The target is a BrnT family toxin.

Target sequence: MFFEWDEGKNQSNIRKHGIDFADVPDMFNHPMLIRRDEDVECAEERWVSLGWLKALIGVVVYTERRGEVIRIISARKATKREARYYDQIIEN

Starting nanobody, numbered sequentially rather than by an antibody scheme: QLQLVESGGGLVQAGGSMRLSCAASGSVSDHIWGWHRQAPGKQRELVAAIVDWFLLYDDSVKGRFTISRDNTKNTVYLQMNSLKVEDTAVYYCARLADDDSEQTYWGQGTQVTVSS

Computed backbone of the complex, before any changes:
Amino acid sequence: MFFEWDEGKNQSNIRKHGIDFADVPDMFNHPMLIRRDEDVECAEERWVSLGWLKALIGVVVYTERRGEVIRIISARKATKREARYYDQIIEN
Amino acid sequence: QLQLVESGGGLVQAGGSMRLSCAASGSVSDHIWGWHRQAPGKQRELVAAIVDWFLLYDDSVKGRFTISRDNTKNTVYLQMNSLKVEDTAVYYCARLADDDSEQTYWGQGTQVTVSS
């Protein structure tokens, strides 16, 4: 599994959310709650994952490319409600 | 008191398909809903869960099983495809404990037996 992103978007994400996309790959080594992003009108399917992002629960939007490549689009901290969902399903 | 009744279990050949249903006595549009299974001599384990639009699947069932719900029928489903002998277990529907409820509600369970 390989990871890629646009570095300009990463810098914007760091400014807005305090999360570096370089930290996202580790989330894929832990259980994740996943949904399809049905509001996107593009040729690529987008996914939203809720999972362990270093020291917190995060939400990552990504696409899958051929050859097991994950393209990271955005990353943010989970809300209190979202973090509770993860805790209640995974840790319980 | 919330009541959950599973149905749809039975005997199926390996490679076959089966759909489990969980009829709830109340709404299924809120809270965390899950399917668990317990094989002989093993601990009960989470198979799939749904909350809001998020889904979780155990790695052993990814790509084969699909959890869903029908809010108009107050029913949660587990569609099981490409069944394997190792999927043999009693399957339980549950509404998991959350901040608004300290209690997990369990159904009675339905037996799924996959024959080779």

All structures and changes in binding described here are predictions, not measurements.

## Design 1: Phe54Trp

In terms of predicted binding, Phe54Trp in CDR2 makes the binder far superior to the starting design. Phenylalanine already rests against target Leu33, Ile34, Arg35, Val48 and Leu50, all in strands. Tryptophan keeps these partners and adds Ser49 and the helical residues Glu82 and Tyr85, suggesting that its larger ring better fills the space between the target's strands and helix. This design becomes the baseline.

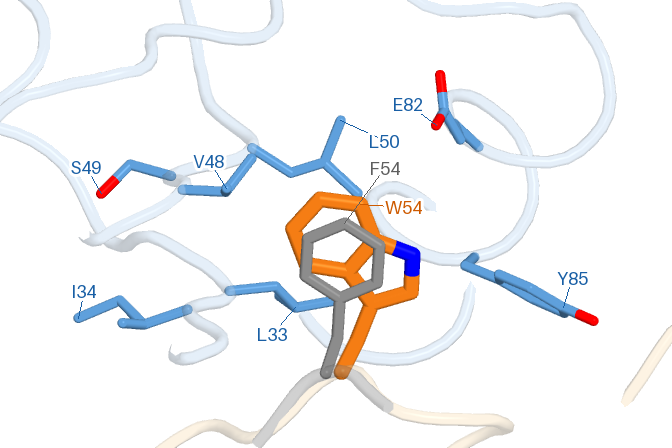
Phe54Trp, with the old side chain in gray, the new in orange, and target Leu33, Ile34, Val48, Ser49, Leu50, Glu82 and Tyr85 in blue. The close-ups each come from a single predicted structure, whose polar contacts are dashed; a bond that most other predictions lack is treated as absent in the text.

## Design 2: Asp52Ile

The computed effect of Asp52Ile on binding is unfavorable. This CDR2 aspartate both touches target Tyr85 and forms a hydrogen bond with it. Isoleucine preserves the contact but has no polar group to accept the bond, which probably accounts for the decline. The baseline keeps Asp52.

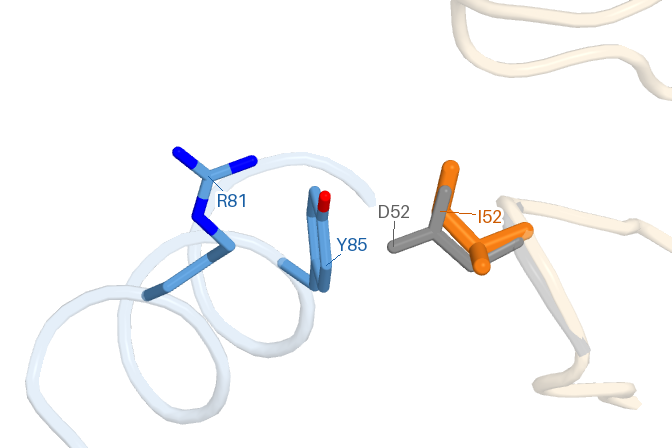
Asp52Ile beside target Arg81 and Tyr85.

## Design 3: Leu96Asn

The CDR3 variant Leu96Asn is predicted to be roughly neutral for binding. Leucine only grazes target Asn92, whereas asparagine hydrogen-bonds to the backbone of target Gln88. Binder Ile32 gains contact with target Tyr85, and binder Asp100 bonds to Gln88, but binder Asp99 loses both its bond to Gln88 and its salt bridge with target Arg84. These changes appear to cancel, and the substitution is not retained.

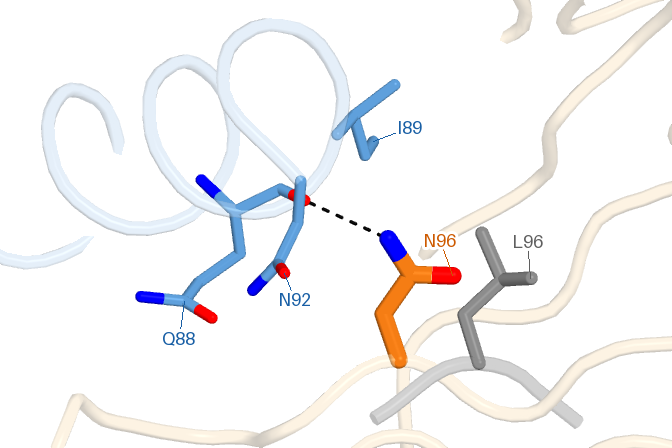
Leu96Asn with target Gln88, Ile89 and Asn92.

## Design 4: Asp52Ser and Leu56Val

With Asp52Ser and Leu56Val together in CDR2, the modelled grip on the target loosens greatly. Serine gives up the aspartate's hydrogen bond and packing with target Tyr85 and finds no lasting partner. Valine still meets target Leu33 and adds Ile89. Binder Trp54 also loses contact with Tyr85, and binder Asp99 its bond to target Gln88. Disengagement from Tyr85 is a plausible cause, although this design cannot separate the two substitutions. Neither is kept.

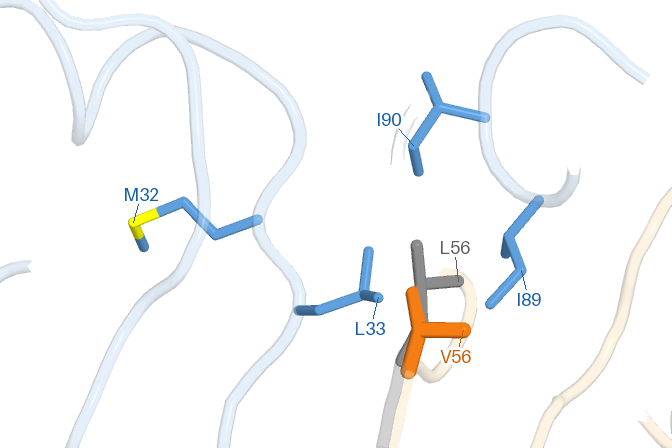
Leu56Val with target Met32, Leu33, Ile89 and Ile90.

## Design 5: Leu56Gln

Leu56Gln is expected to make the binder inferior to the baseline. Leucine lies against target Leu33, and glutamine extends this contact to Ile89 and Ile90. Meanwhile, binder Ile32 picks up target Tyr85, and binder Asp99 loses its bond to target Gln88. The wider reach probably fails to repay the cost of placing a polar amide among hydrocarbon side chains. Leu56 stays.

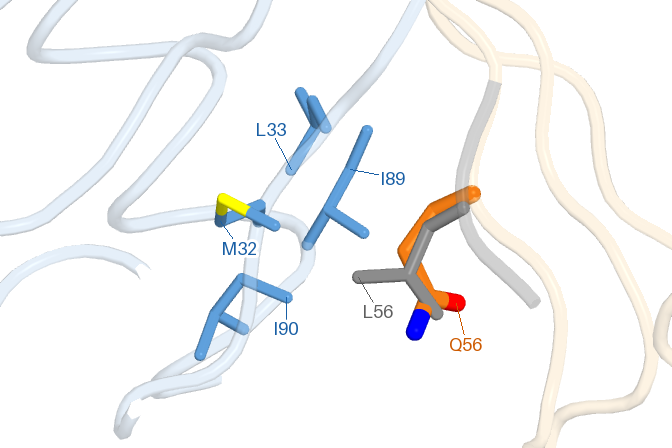
Leu56Gln near target Met32, Leu33, Ile89 and Ile90.

## Design 6: Trp54Ile

The predicted effect of Trp54Ile on binding is strongly unfavorable. Tryptophan spans the target from Leu33 and Leu50 in the strands to Glu82 and Tyr85 in the helix. The isoleucine variant cannot be placed reliably on the target, so its contacts are unknown, but a small branched side chain would presumably leave much of that space empty. The baseline retains Trp54.

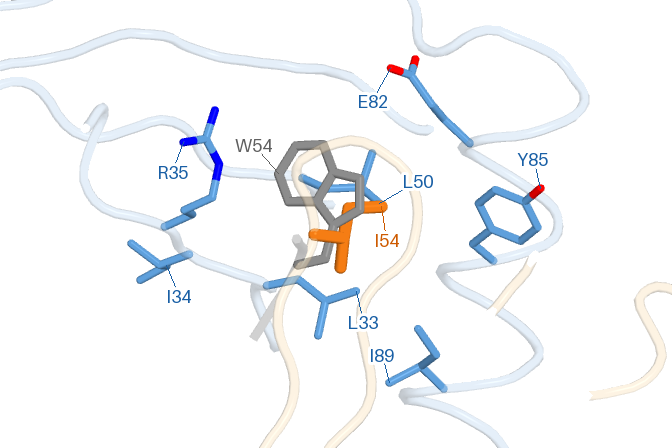
Trp54Ile with target Leu33, Ile34, Arg35, Leu50, Glu82, Tyr85 and Ile89.

## Design 7: Leu55Val and Asp99Gln

For Leu55Val in CDR2 combined with Asp99Gln in CDR3, the computed verdict on binding is about neutral. Valine preserves the main-chain hydrogen bond to target Ile34, an interaction that requires no particular side chain, and also nestles against that residue. Glutamine exchanges the aspartate's salt bridge with target Arg84 and bond to Gln88 for a hydrogen bond and packing with Arg84. Both positions seem tolerant, though opposing effects could be hidden. The baseline is unchanged.

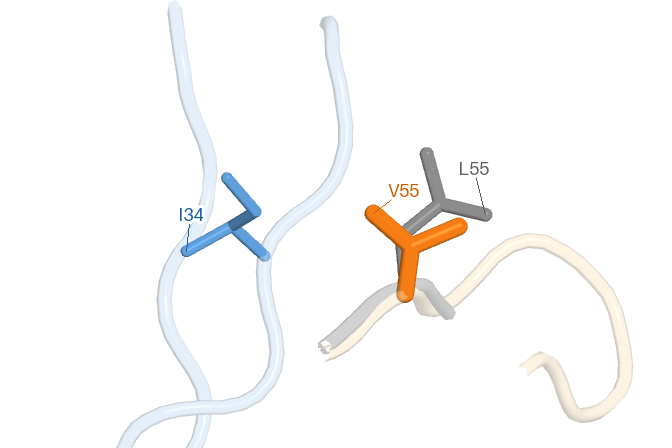
Leu55Val next to target Ile34.

## Design 8: Val51Leu

The predicted hold of the Val51Leu variant on the target weakens sharply. At this CDR2 position, both side chains touch target Tyr85 and Ile89. The backbone of binder Ala97 gains a hydrogen bond to target Asn92, and binder Asp99 settles against target Gln88, while binder Trp54 loses target Ser49. These shifts do not readily explain so large a drop, although the longer side chain may crowd a tight site. Val51 is kept.

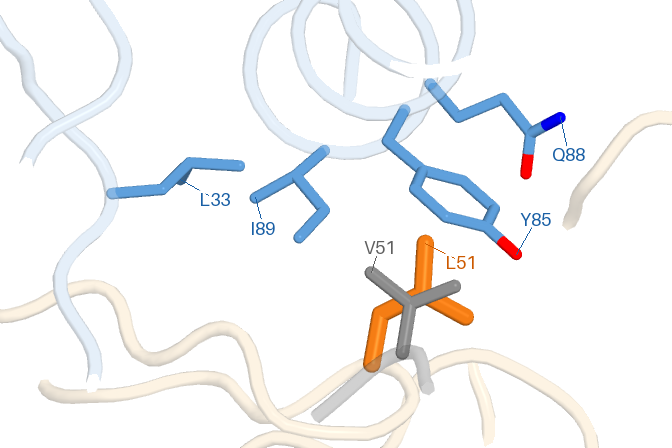
Val51Leu among target Leu33, Tyr85, Gln88 and Ile89.

## Design 9: Val51Met

In modelled binding, Val51Met leaves the nanobody far inferior to the baseline. Methionine keeps valine's contact with target Tyr85 but loses Ile89. New contacts of binder Tyr57 with target Ile34 and binder Asp99 with target Gln88 do not compensate. Since even a flexible hydrophobic chain fares badly, the site seems to need valine's compact shape, and the baseline stands.

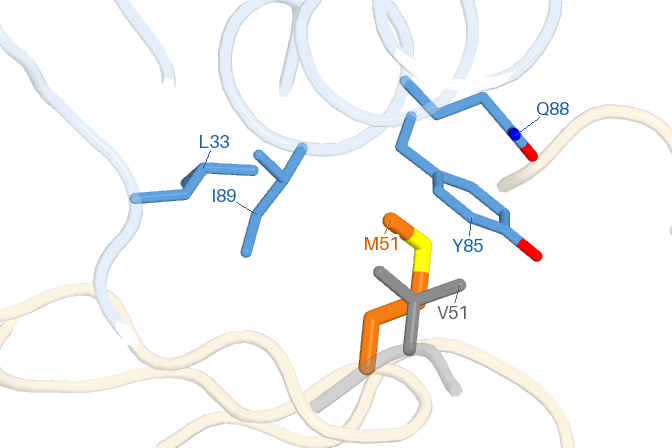
Val51Met with target Leu33, Tyr85, Gln88 and Ile89.

## Design 10: Trp53Glu

The computed effect of Trp53Glu on binding is favorable. This CDR2 tryptophan leans on target Arg35, and glutamate maintains the contact while adding a salt bridge to the same arginine. The new carboxylate also lies near the negative charge of target Glu38, but attraction apparently outweighs repulsion. Glu53 joins Trp54 in the new baseline.

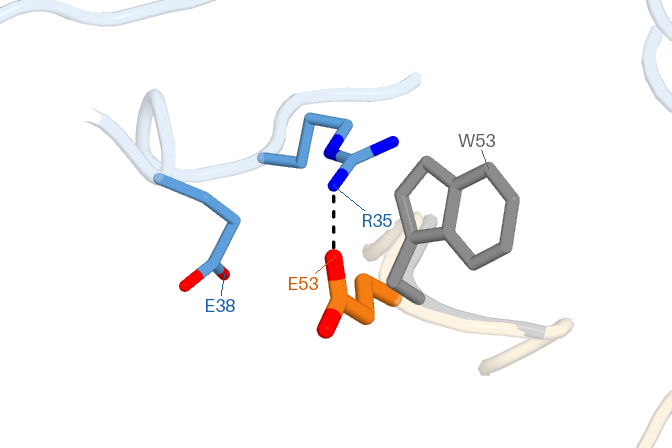
Trp53Glu with target Arg35 and Glu38.

## Design 11: Val51Phe

Val51Phe is predicted to be strongly destabilizing for binding. Valine touches target Tyr85 in this baseline, and phenylalanine reaches Arg81 as well. Binder Ile32, Leu46 and Leu96 gain contacts, but binder Asp52 loses its hydrogen bond and packing with Tyr85, and binder Trp54 parts from target Glu82. The ring probably displaces its neighbors, consistent with limited room at this position. It is not adopted.

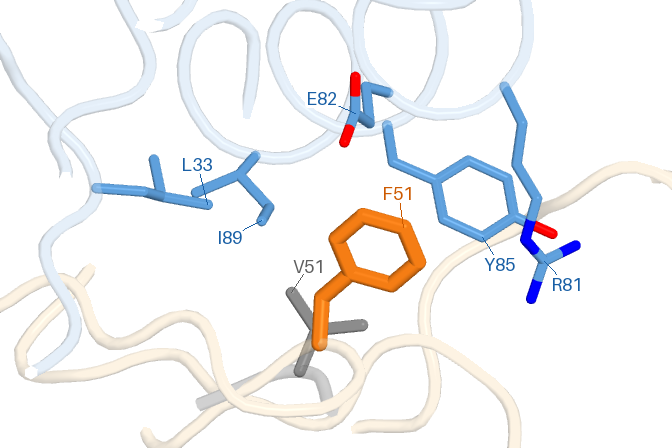
Val51Phe amid target Leu33, Arg81, Glu82, Tyr85 and Ile89.

## Design 12: Leu56Asn

The modelled grip of the Leu56Asn variant loosens greatly. Asparagine retains leucine's contact with target Leu33, adds Ile89 and hydrogen-bonds to the backbone of target Met32. However, binder Glu53 loses its salt bridge with target Arg35, and binder Leu96 no longer meets Ile89. As with glutamine, an amide seems poorly suited to this hydrophobic patch, even when it finds a bonding partner. Leucine remains.

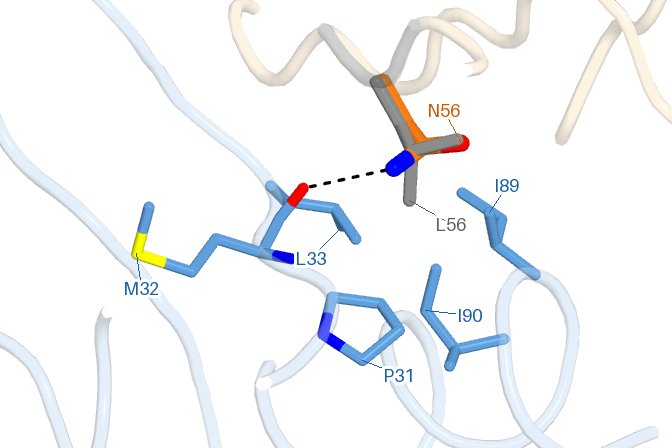
Leu56Asn with target Pro31, Met32, Leu33, Ile89 and Ile90.

## Design 13: Ile32Tyr

Ile32Tyr in CDR1 is expected to make the binder far inferior to the baseline. Isoleucine sits against target Gln88 and Ile89, and tyrosine additionally reaches Tyr85. Binder Asp52 then loses its salt bridge with target Arg81 and its hydrogen bond to Tyr85, while binder Leu96 loses Ile89. The bulky ring appears to disturb interactions worth more than the one it adds, and the baseline keeps Ile32.

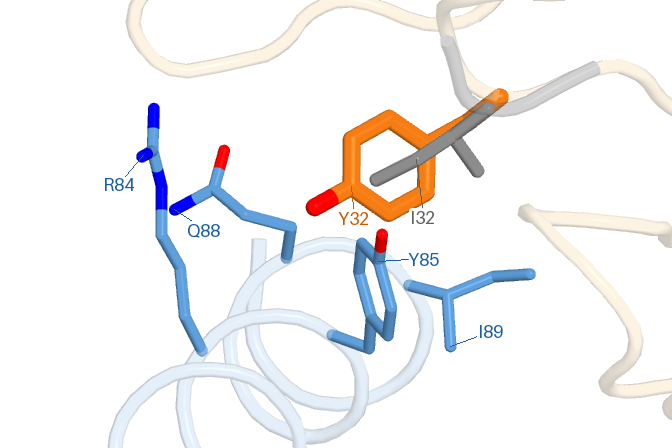
Ile32Tyr beside target Arg84, Tyr85, Gln88 and Ile89.

## Design 14: Leu56Val

On its own, Leu56Val has an unfavorable predicted effect on binding. Valine touches target Leu33 as leucine does, but binder Leu96 loses contact with target Ile89. Position 56 thus seems to need size as well as hydrophobicity. The decline is smaller than in design 4, suggesting that Asp52Ser contributes there, although the baselines differ. The substitution is set aside.

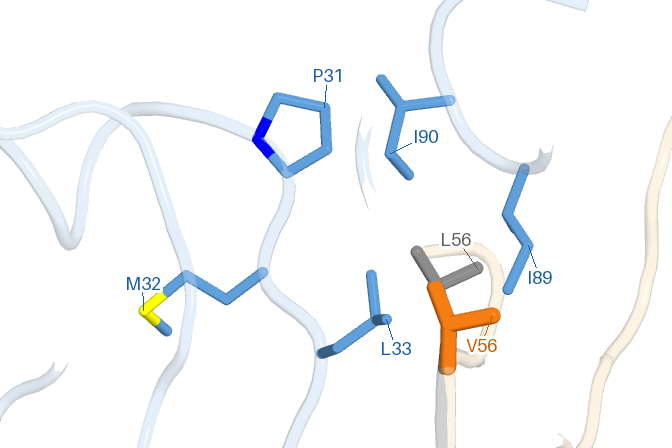
Leu56Val near target Pro31, Met32, Leu33, Ile89 and Ile90.

## Design 15: Val51Glu and Glu53Tyr

The combination of Val51Glu and Glu53Tyr is computed to be strongly destabilizing for binding. In the baseline, valine contacts target Tyr85 and glutamate pairs with target Arg35. The variant yields no dependable bound structure for comparison. Burying a charge at position 51 and removing the salt bridge at position 53 are both plausible costs, but their shares are unknown. Neither substitution is carried forward.

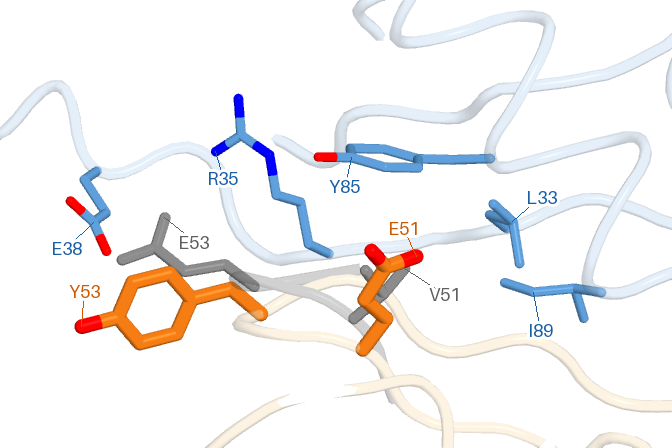
Val51Glu and Glu53Tyr with target Leu33, Arg35, Glu38, Tyr85 and Ile89.

## Design 16: Leu56Phe and Leu96Ile

With Leu56Phe and Leu96Ile, the predicted grip on the target tightens. Phenylalanine extends position 56 from target Leu33 to Ile89 and Ile90, while position 96 shifts from target Ile89 to Gln88. Binder Ile32 gains target Tyr85 and framework Leu46 gains Ile89, although binder Asp99 loses its links to target Arg84 and Gln88. Phenylalanine reaches the same residues as glutamine in design 5 but with a nonpolar surface, which may explain the gain, though neither substitution is tested alone. Both enter the baseline.

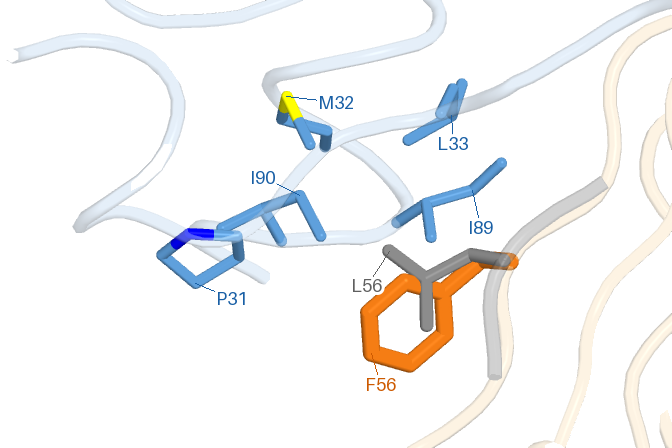
Leu56Phe with target Pro31, Met32, Leu33, Ile89 and Ile90.

## Design 17: Asp98Leu

In computed binding, Asp98Leu in CDR3 leaves the binder on par with the baseline. A backbone hydrogen bond to target Arg84 gives way to packing against Arg84 and Tyr85. Binder Asp52 loses its salt bridge with target Arg81, and binder Ile96 its contact with target Gln88. The added packing seems merely to offset these losses, and Asp98 stays.

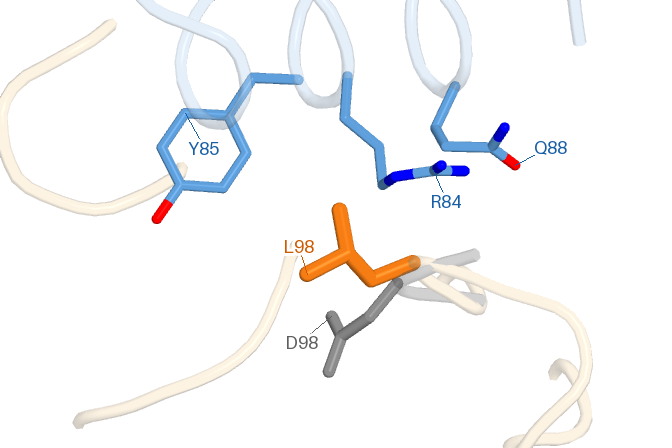
Asp98Leu alongside target Arg84, Tyr85 and Gln88.

## Design 18: Ser29Lys

The predicted effect of Ser29Lys on binding is essentially null. Neither serine nor lysine makes a persistent contact with the target from this CDR1 position, so the added length and charge probably have little to act on. The baseline is unchanged.

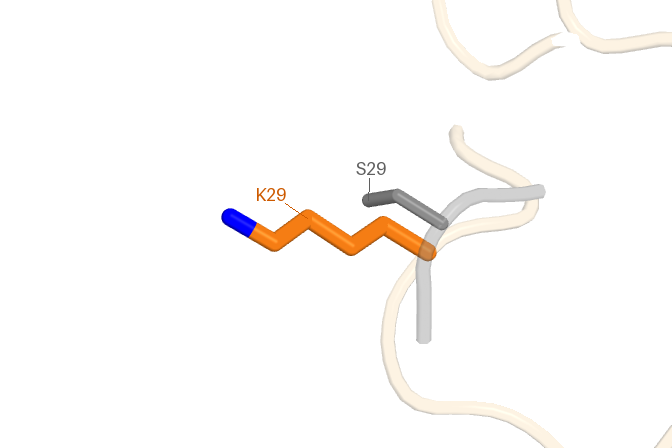
Ser29Lys, with no target residue near enough to be drawn.

## What the target asks of a binder

The best design overall is design 16, which carries Trp53Glu, Phe54Trp, Leu56Phe and Leu96Ile and is predicted to bind far better than the starting nanobody.

Final sequence: QLQLVESGGGLVQAGGSMRLSCAASGSVSDHIWGWHRQAPGKQRELVAAIVDEWLFYDDSVKGRFTISRDNTKNTVYLQMNSLKVEDTAVYYCARIADDDSEQTYWGQGTQVTVSS

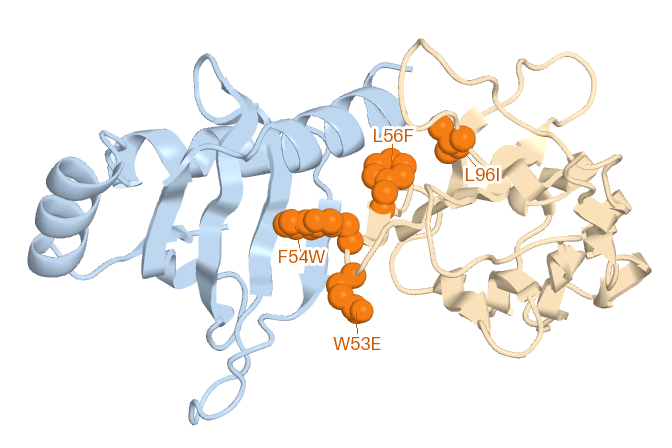
The final complex, with the target in pale blue, the binder in pale orange and the side chains that differ from the start as orange spheres.

The predictions favor an interface carried mainly by CDR2. Binder position 54 does best with tryptophan, which bridges the target's strands and helix. Position 56 suits a large hydrophobic residue facing target Leu33, Ile89 and Ile90, with phenylalanine the best option tried when paired with binder Ile96. Position 55 supplies a backbone hydrogen bond to target Ile34 with either leucine or valine.

Around this core, the models prefer acidic side chains: aspartate at position 52 for target Tyr85 and Arg81, and glutamate at position 53 beside target Arg35, although that salt bridge is absent from the final model. Compact, branched residues suit the positions against the target helix, namely valine at 51 and isoleucine at 32. Binder positions 29, 98 and 99 appear indifferent to the substitutions tried.

The predictions argue against enlarging positions 51 or 32, shrinking position 54, placing a small or polar residue at 56, and giving up the hydrogen bond between binder Asp52 and target Tyr85.